Interviewer: What surface does the binder cover on this phage protein from Arcobacteraceae?

Designer: It covers a charged stretch of helix, the loop that follows, and neighbouring strands. The structures here are computed, and so is every verdict on binding drawn from them; nothing is measured.

Interviewer: The target sequence is: MKKLFLIDIPNKTRERQIDSIKNDIRKYIKREKSKKLPIGFNSWFFDCKFGQTKEDAKDINFADVMKNVDLAQSENHPSFYLEIVAKAIFREKKLSNDANDDEILED

The starting design, a 73-residue minibinder, is: NPSEIEILEEQLRQVNKQSMAVQEEISEIEEQEHETKEQKKKKKNLERKRERLYNQGLRIYRRLRRLRREQQQ

Computed backbone of the complex, before any changes:
């Protein structure tokens, strides 16, 4: 997702616009998390950028996405840019000595 | 054979890079409010390509796993 969101759309309240944007973000994240990972990876990581424009956008933590959306609302910005890109990563796990080793990457 | 392992590791990196590029193209189509007939066809072709790349990656990974085990002996 790489999108400039407008929050001053005619015929909608700012609250309804923000709620619609948050739902779009949740829908996007759920869809991306459900996708099959490439071989050698075990997790989805989301690279996020946030700013008033694409040119002003700075890296933010995925955990702070909704907080930054709320901040744009509270500061009465007419729009904001949000970028969320899914990247495959490998998170290290403790080695399992269990006979039922289900994870192909733990060798 | 470290050189064979290194070649296969690079091949796996390239396969995974292509897989993620294909995934990005699929995601761009899915973000559209309305998918055209041409976009639905393109998405189906991209999904088949993603499956081929996954299977190619799996073959490389299995070969790497065997070679690494043999190197430890």
């Amino acid at each position: 997702m790489k999108k400039l969101f407008l929050i001053d759309i005619p015929n909608k309240t700012r609250e309804r616009q923000i709620d619609s944007i948050k739902n779009d973000i949740r829908k996007y994240i759920k869809r991306e998390k459900s996708k099959k990972l490439p071989i050698g990876f075990n997790s989805w990581f989301f690279d996020c950028k946030f700013g008033q424009t694409k040119e002003d956008a700075k890296d933010i933590n995925f955990a702070d996405v909704m907080k930054n959306v709320d901040l744009a609302q509270s500061e009465n910005h007419p729009s904001f840019y949000l970028e969320i890109v899914a990247k495959a990563i490998f998170r290290e796990k403790k080695l399992s000595n269990d006979a039922n080793d289900d994870e192909i990457l733990e060798d | 054979n470290p050189s064979e392992i290194e070649i296969l590791e690079e091949q796996l990196r390239q396969v995974n890079k292509q897989s993620m590029a294909v995934q990005e193209e699929i995601s761009e189509i899915e973000e559209q409010e309305h998918e055209t007939k041409e976009q639905k066809k393109k998405k189906k072709n991209l999904e088949r390509k993603r499956e081929r790349l996954y299977n190619q990656g799996l073959r490389i990974y299995r070969r790497l796993r065997r070679l690494r085990r043999e190197q430890q002996q």

How do they meet?

Designer: The binder's first helix runs from target P38, F41 and W44 to target Y28, R31 and E32. Its second helix lies against the target's loop at K36 and I39.

Interviewer: Taking the start as our working design, what does E51D do in the second helix?

Designer: Binder E51 has no steady target contact, and shortening it is predicted to leave stability about the same. Aspartate finds no partner either.

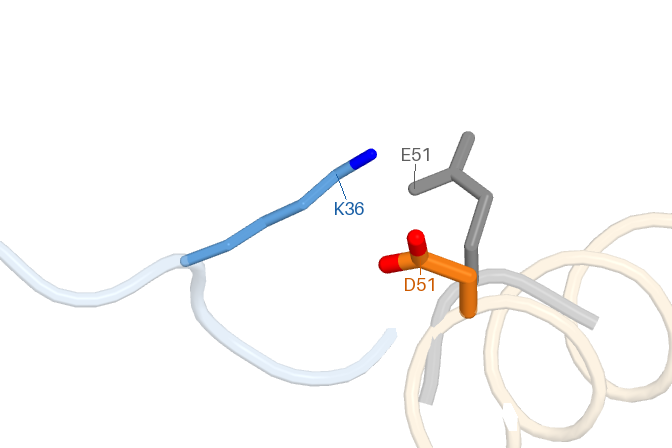
Binder substitution E51D near target K36, with the old side chain gray, the new one orange and target residues blue. Only one of the repeated predictions is pictured each time, with dashes for its possible hydrogen bonds; the text follows the consensus of the predictions, so the two can differ.

Interviewer: And E30Q, in the first helix?

Designer: E30 packs against target R31 and forms salt bridges with R31 and K35, though it sits near the like-charged E32. The substitution is predicted to destabilize the complex greatly, leaving no reliable binding pose. The lost charge pairing may be responsible.

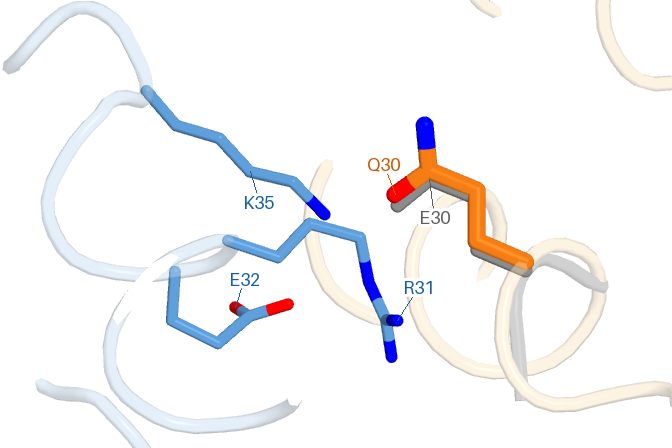
E30Q overlaid on the earlier pose, with target R31, E32 and K35.

Interviewer: What if E30Q comes with S27T, E31W and L58S?

Designer: S27 hydrogen-bonds to target E32 and K35. E31 hydrogen-bonds to the backbone of target M1 and rests on M1 and Y28, while L58 leans on target I39. Strong destabilization is predicted, with no dependable placement. With so much disturbed, no single substitution can be blamed.

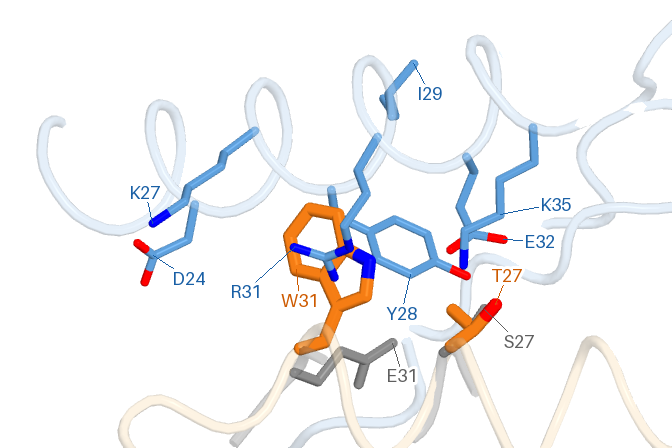
E31W and S27T overlaid on the earlier pose, with target residues including Y28, R31, E32 and K35.

Interviewer: And E30Q with E31D, E38A and R65M?

Designer: Beyond the contacts of E30 and E31, little is at stake, as binder E38 and R65 have no steady partners. Predicted stability is essentially unchanged. Q30 hydrogen-bonds to target R31 and K35, and D31 trades the M1 and Y28 contacts for a salt bridge with R31. That bridge may make up for the charge lost at 30, though this mutant doesn't isolate it.

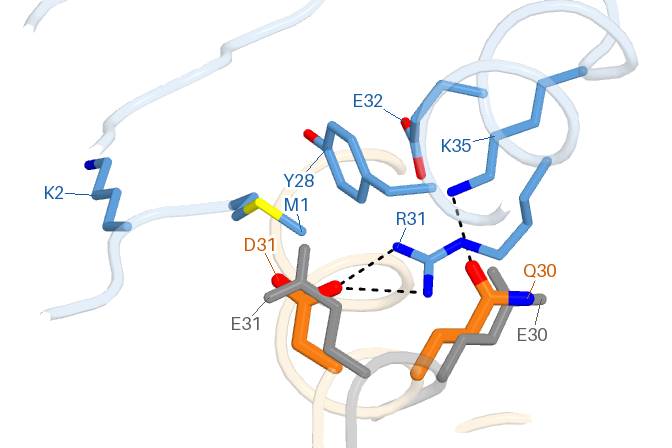
E30Q and E31D with target M1, Y28, R31, E32 and K35.

Interviewer: What about G57Y?

Designer: G57, in the second helix, only grazes target I39. Tyrosine there is predicted to destabilize the complex severely. No convincing pose remains, probably because the ring has no room against the loop.

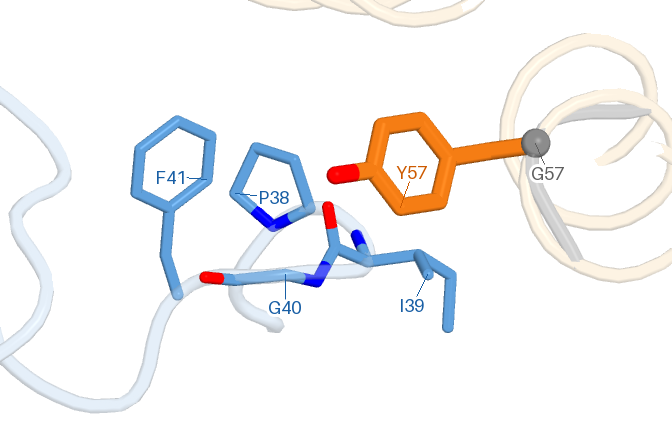
G57Y overlaid on the earlier pose, with target P38, I39, G40 and F41.

Interviewer: R62N, further along that helix?

Designer: R62 makes no lasting contact with the target, and the prediction hardly moves. Asparagine stays out of the interface too.

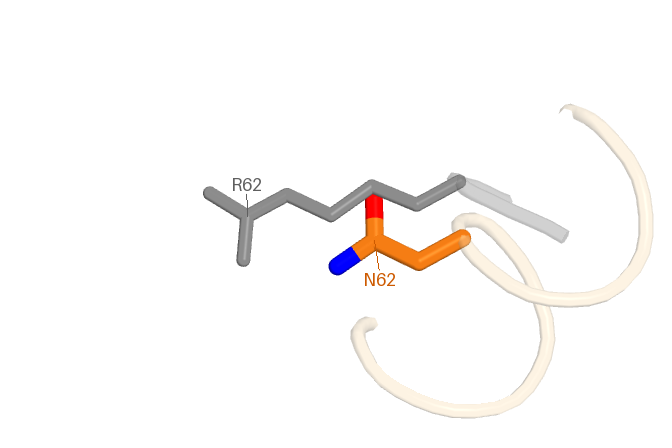
Close-up of R62N, with no target residue near enough to draw.

Interviewer: How does the combination of S27I, E31Q, Y54Q and R65Q fare?

Designer: S27 bonds to target E32 and K35, E31 meets M1 and Y28, Y54 lies against K36 and I39, and R65 is free. Together the substitutions are predicted to destabilize the complex heavily, and the binder has no trustworthy position. Lost serine hydrogen bonds and lost aromatic packing could both contribute.

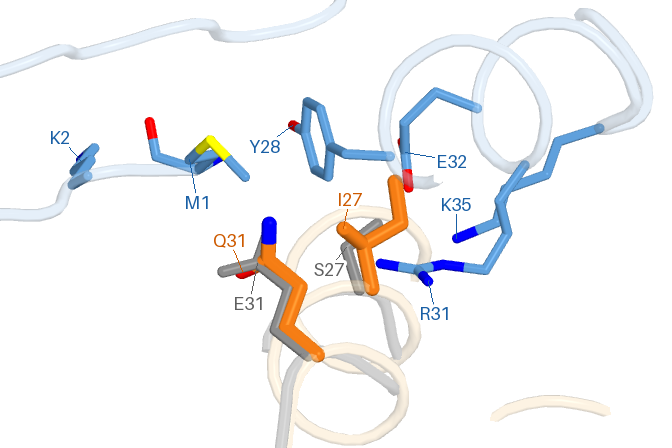
S27I and E31Q overlaid on the earlier pose, with target M1, Y28, R31, E32 and K35.

Interviewer: What does S27W do alone?

Designer: It replaces the small hydroxyl that bonds to target E32 and K35. The result is a large predicted destabilization, without a reliable pose. Tryptophan is probably too bulky for this polar spot.

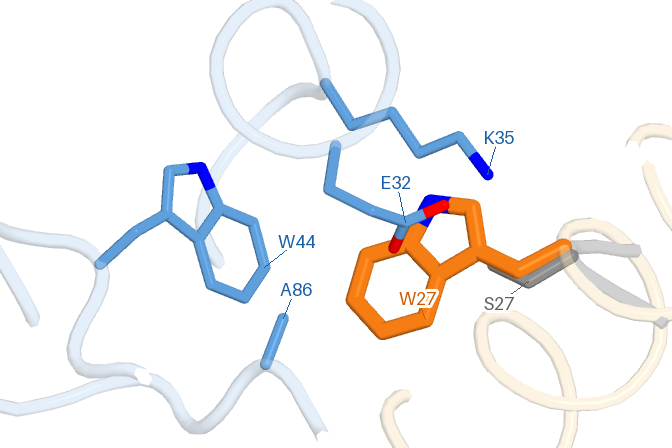
S27W overlaid on the earlier pose, with target E32, K35, W44 and A86.

Interviewer: And R65Q alone?

Designer: R65 has no steady partner, and the complex is predicted to be about as stable as before. Glutamine gains no contact, so this substitution is an unlikely culprit in the earlier combination.

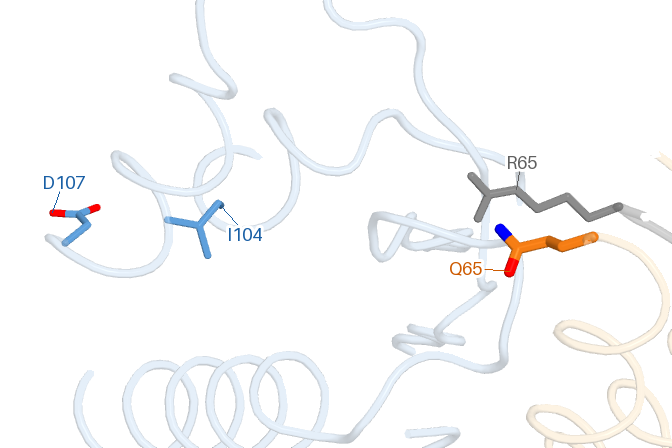
R65Q with target I104 and D107.

Interviewer: What happens with Y61M?

Designer: Y61, in the second helix, packs against target I39. Methionine makes little difference to predicted stability. It still reaches I39, which suggests the ring and hydroxyl are dispensable.

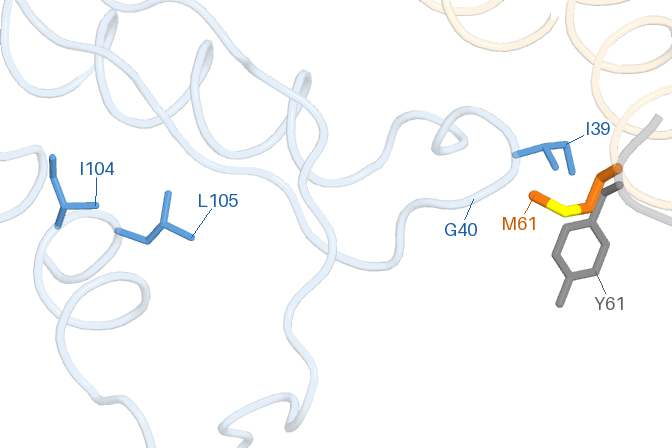
Y61M with target I39, G40, I104 and L105.

Interviewer: And Y61L?

Designer: Again the tyrosine on target I39 is replaced, and this mutant is predicted to destabilize the complex. Leucine also touches I39, so the contacts don't explain it. Its shorter, branched shape may fit less well.

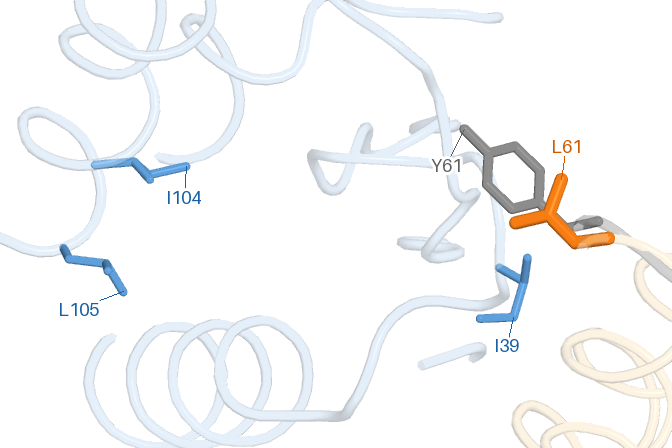
Y61L with target I39, I104 and L105.

Interviewer: What about K41R?

Designer: Binder K41 sits in the second helix, away from the target. Stability is predicted to hold level. Arginine keeps the charge and likewise makes no steady contact.

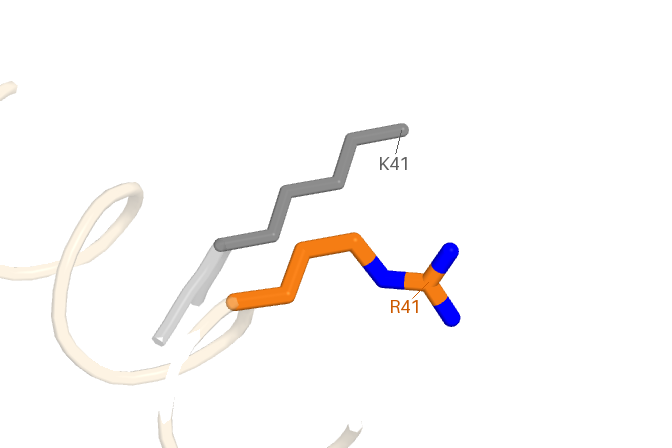
Close-up of K41R, with no target residue near enough to draw.

Interviewer: What does S27N do?

Designer: It puts an amide where serine bonds to target E32 and K35. That is predicted to destabilize the complex sharply, and no credible pose emerges. Polarity alone seems insufficient: every replacement so far is larger than serine, so size and hydrogen-bond geometry probably matter. The working design is still the starting sequence.

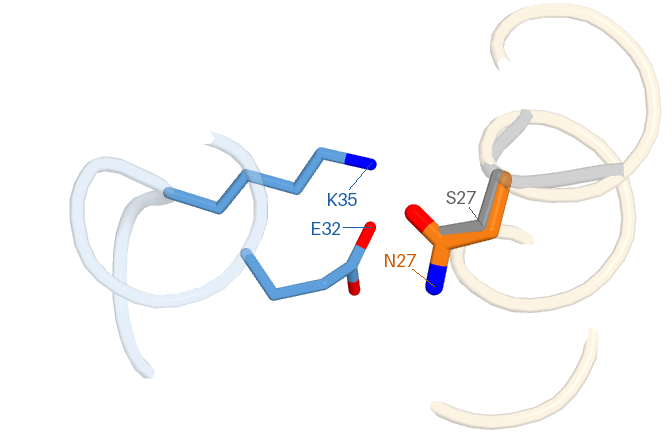
S27N overlaid on the earlier pose, with target E32 and K35.

Interviewer: And E24H?

Designer: E24, in the first helix, just brushes target V85. Histidine is predicted to stabilize the complex. It hydrogen-bonds to the backbone of target A86, plausibly anchoring the helix to that strand. This mutant becomes the working design.

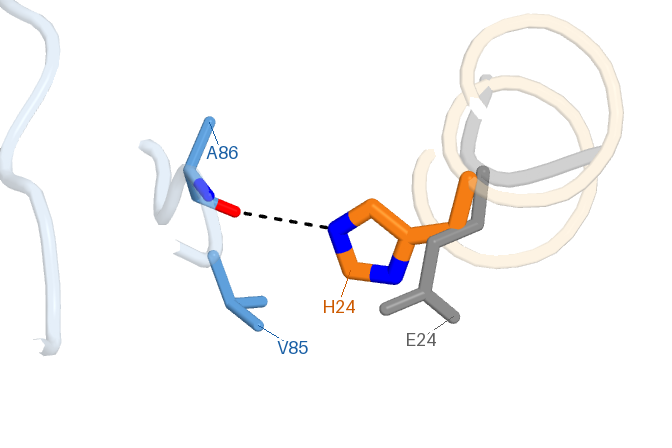
E24H with target V85 and A86.

Interviewer: On that background, what about E30F, E31L, R50E and Y61F?

Designer: E30 packs on target R31 and pairs with K35, E31 meets M1 and Y28, R50 lies near the like-charged K35, and Y61 rests on I39. The set is predicted to destabilize the complex markedly. F30 lies against target K27, Y28 and R31, L31 against M1 and Y28, and F61 against I39, while E50 has no partner. Binder Q23 gains hydrogen bonds to target K35 and K36 but leaves W44, and H24 loses its bond to A86. Greasy packing may be a poor trade for the polar contacts, though the causes can't be separated.

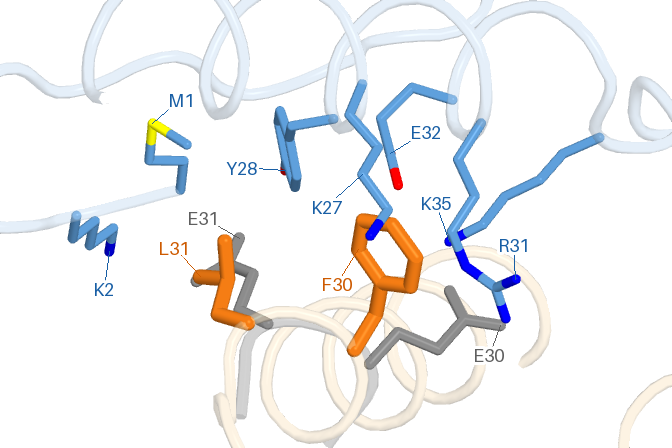
E30F and E31L with target residues including M1, K27, Y28, R31 and K35.

Interviewer: And I26T, S27D, E30K and Y54T together?

Designer: I26 skims target K35, S27 and E30 hold their polar contacts around that lysine, and Y54 covers K36 and I39. A large destabilization is predicted, with no reliable pose. D27 could repel target E32, K30 could repel R31 and K35, and threonine offers less packing surface, but none is tested alone.

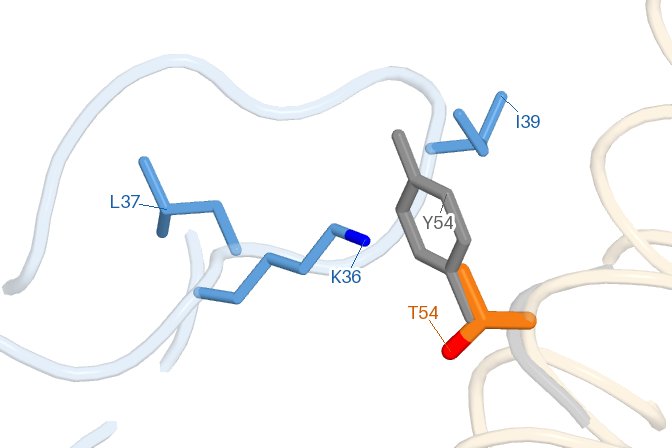
Y54T overlaid on the earlier pose, with target K36, L37 and I39.

Interviewer: What does Q23F do?

Designer: Q23, in the first helix, lies against target K35 and W44. According to the prediction, phenylalanine stabilizes the complex. It keeps those contacts and adds E32 and A86, while binder R50 gains a hydrogen bond to the backbone of target K36. The ring probably fills the space between helix and strands more fully. It joins H24 in the working design.

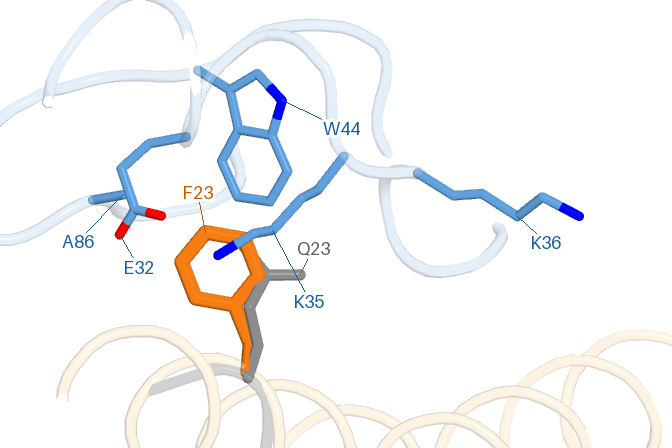
Q23F with target E32, K35, K36, W44 and A86.

Interviewer: What about S19F, E31D, T36S and G57A?

Designer: S19 and G57 make only glancing contact with target P38 and I39, respectively. E31 meets M1 and Y28, and T36, in the binder's loop, has no steady partner. This mutant is predicted to stabilize the complex, so all four carry forward. F19 packs against target L37 and P38, A57 rests on I39, and D31 switches to a salt bridge with R31; S36 stays free. The backbones of binder S27 and E30 now hydrogen-bond to R31, and E51 pairs with target K36 as R50 lets go. Better coverage of the loop may help, but the credit belongs to the group.

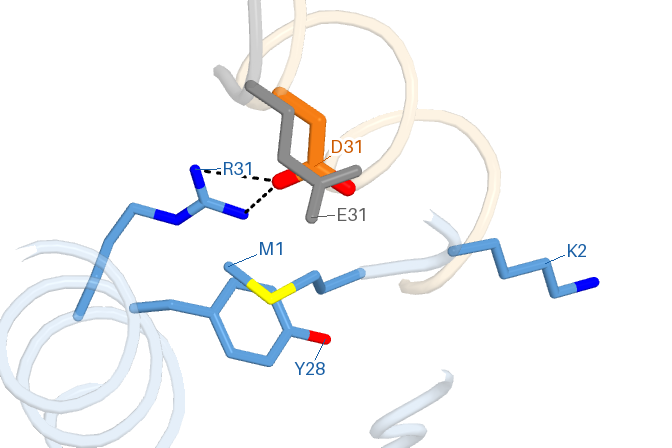
E31D with target M1, K2, Y28 and R31.

Interviewer: And F19K?

Designer: F19 covers target L37 and P38. Lysine is predicted to destabilize the complex substantially. It touches only P38, and binder E51 loses its bridge to target K36. This suggests the loop favors a broad nonpolar face here, so F19 stays.

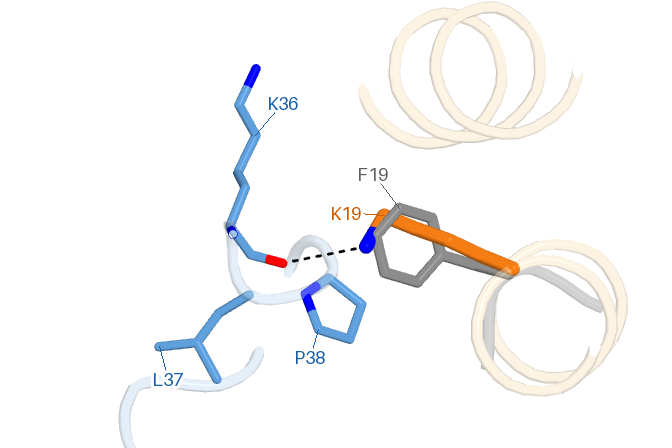
F19K with target K36, L37 and P38.

Interviewer: Which design comes out best overall?

Designer: The one carrying S19F, Q23F, E24H, E31D, T36S and G57A. It is predicted to form a far more stable complex than the start, with a confidently modelled interface.

Its sequence is: NPSEIEILEEQLRQVNKQFMAVFHEISEIEDQEHESKEQKKKKKNLERKRERLYNQALRIYRRLRRLRREQQQ

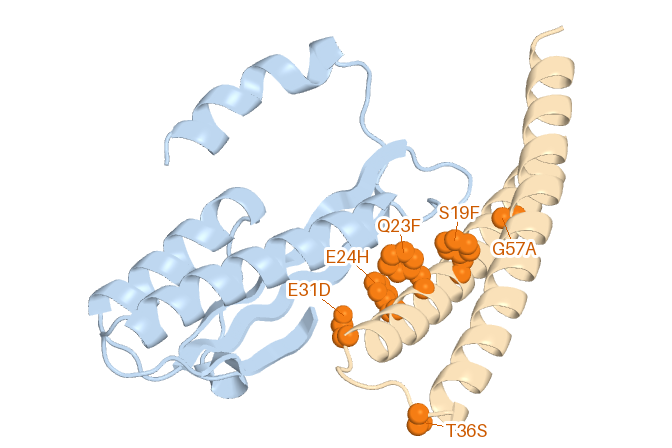
The final complex, with the target pale blue, the binder pale orange and the changed side chains as orange spheres.

Interviewer: So what does this target want from a binder?

Designer: The predictions favor nonpolar cover on its loop and strands: F19 on target L37 and P38, and F23 against W44 and A86, with H24 bonding to the A86 backbone. Binder N16 and M20, never varied, also contact this area. Around target I39 they favor Y54, L58, a small residue at 57, and tyrosine or methionine at 61, though 54 and 58 are only changed in groups.

At the target's charged helix, they favor serine at 27 for E32 and K35, and acidic side chains at 30 and 31 for R31 and K35. They argue against enlarging 27, bulk at 57, lysine at 19, leucine at 61, and removing the charge at 30 on its own. The single substitutions at binder positions 41, 51, 62 and 65 make little predicted difference.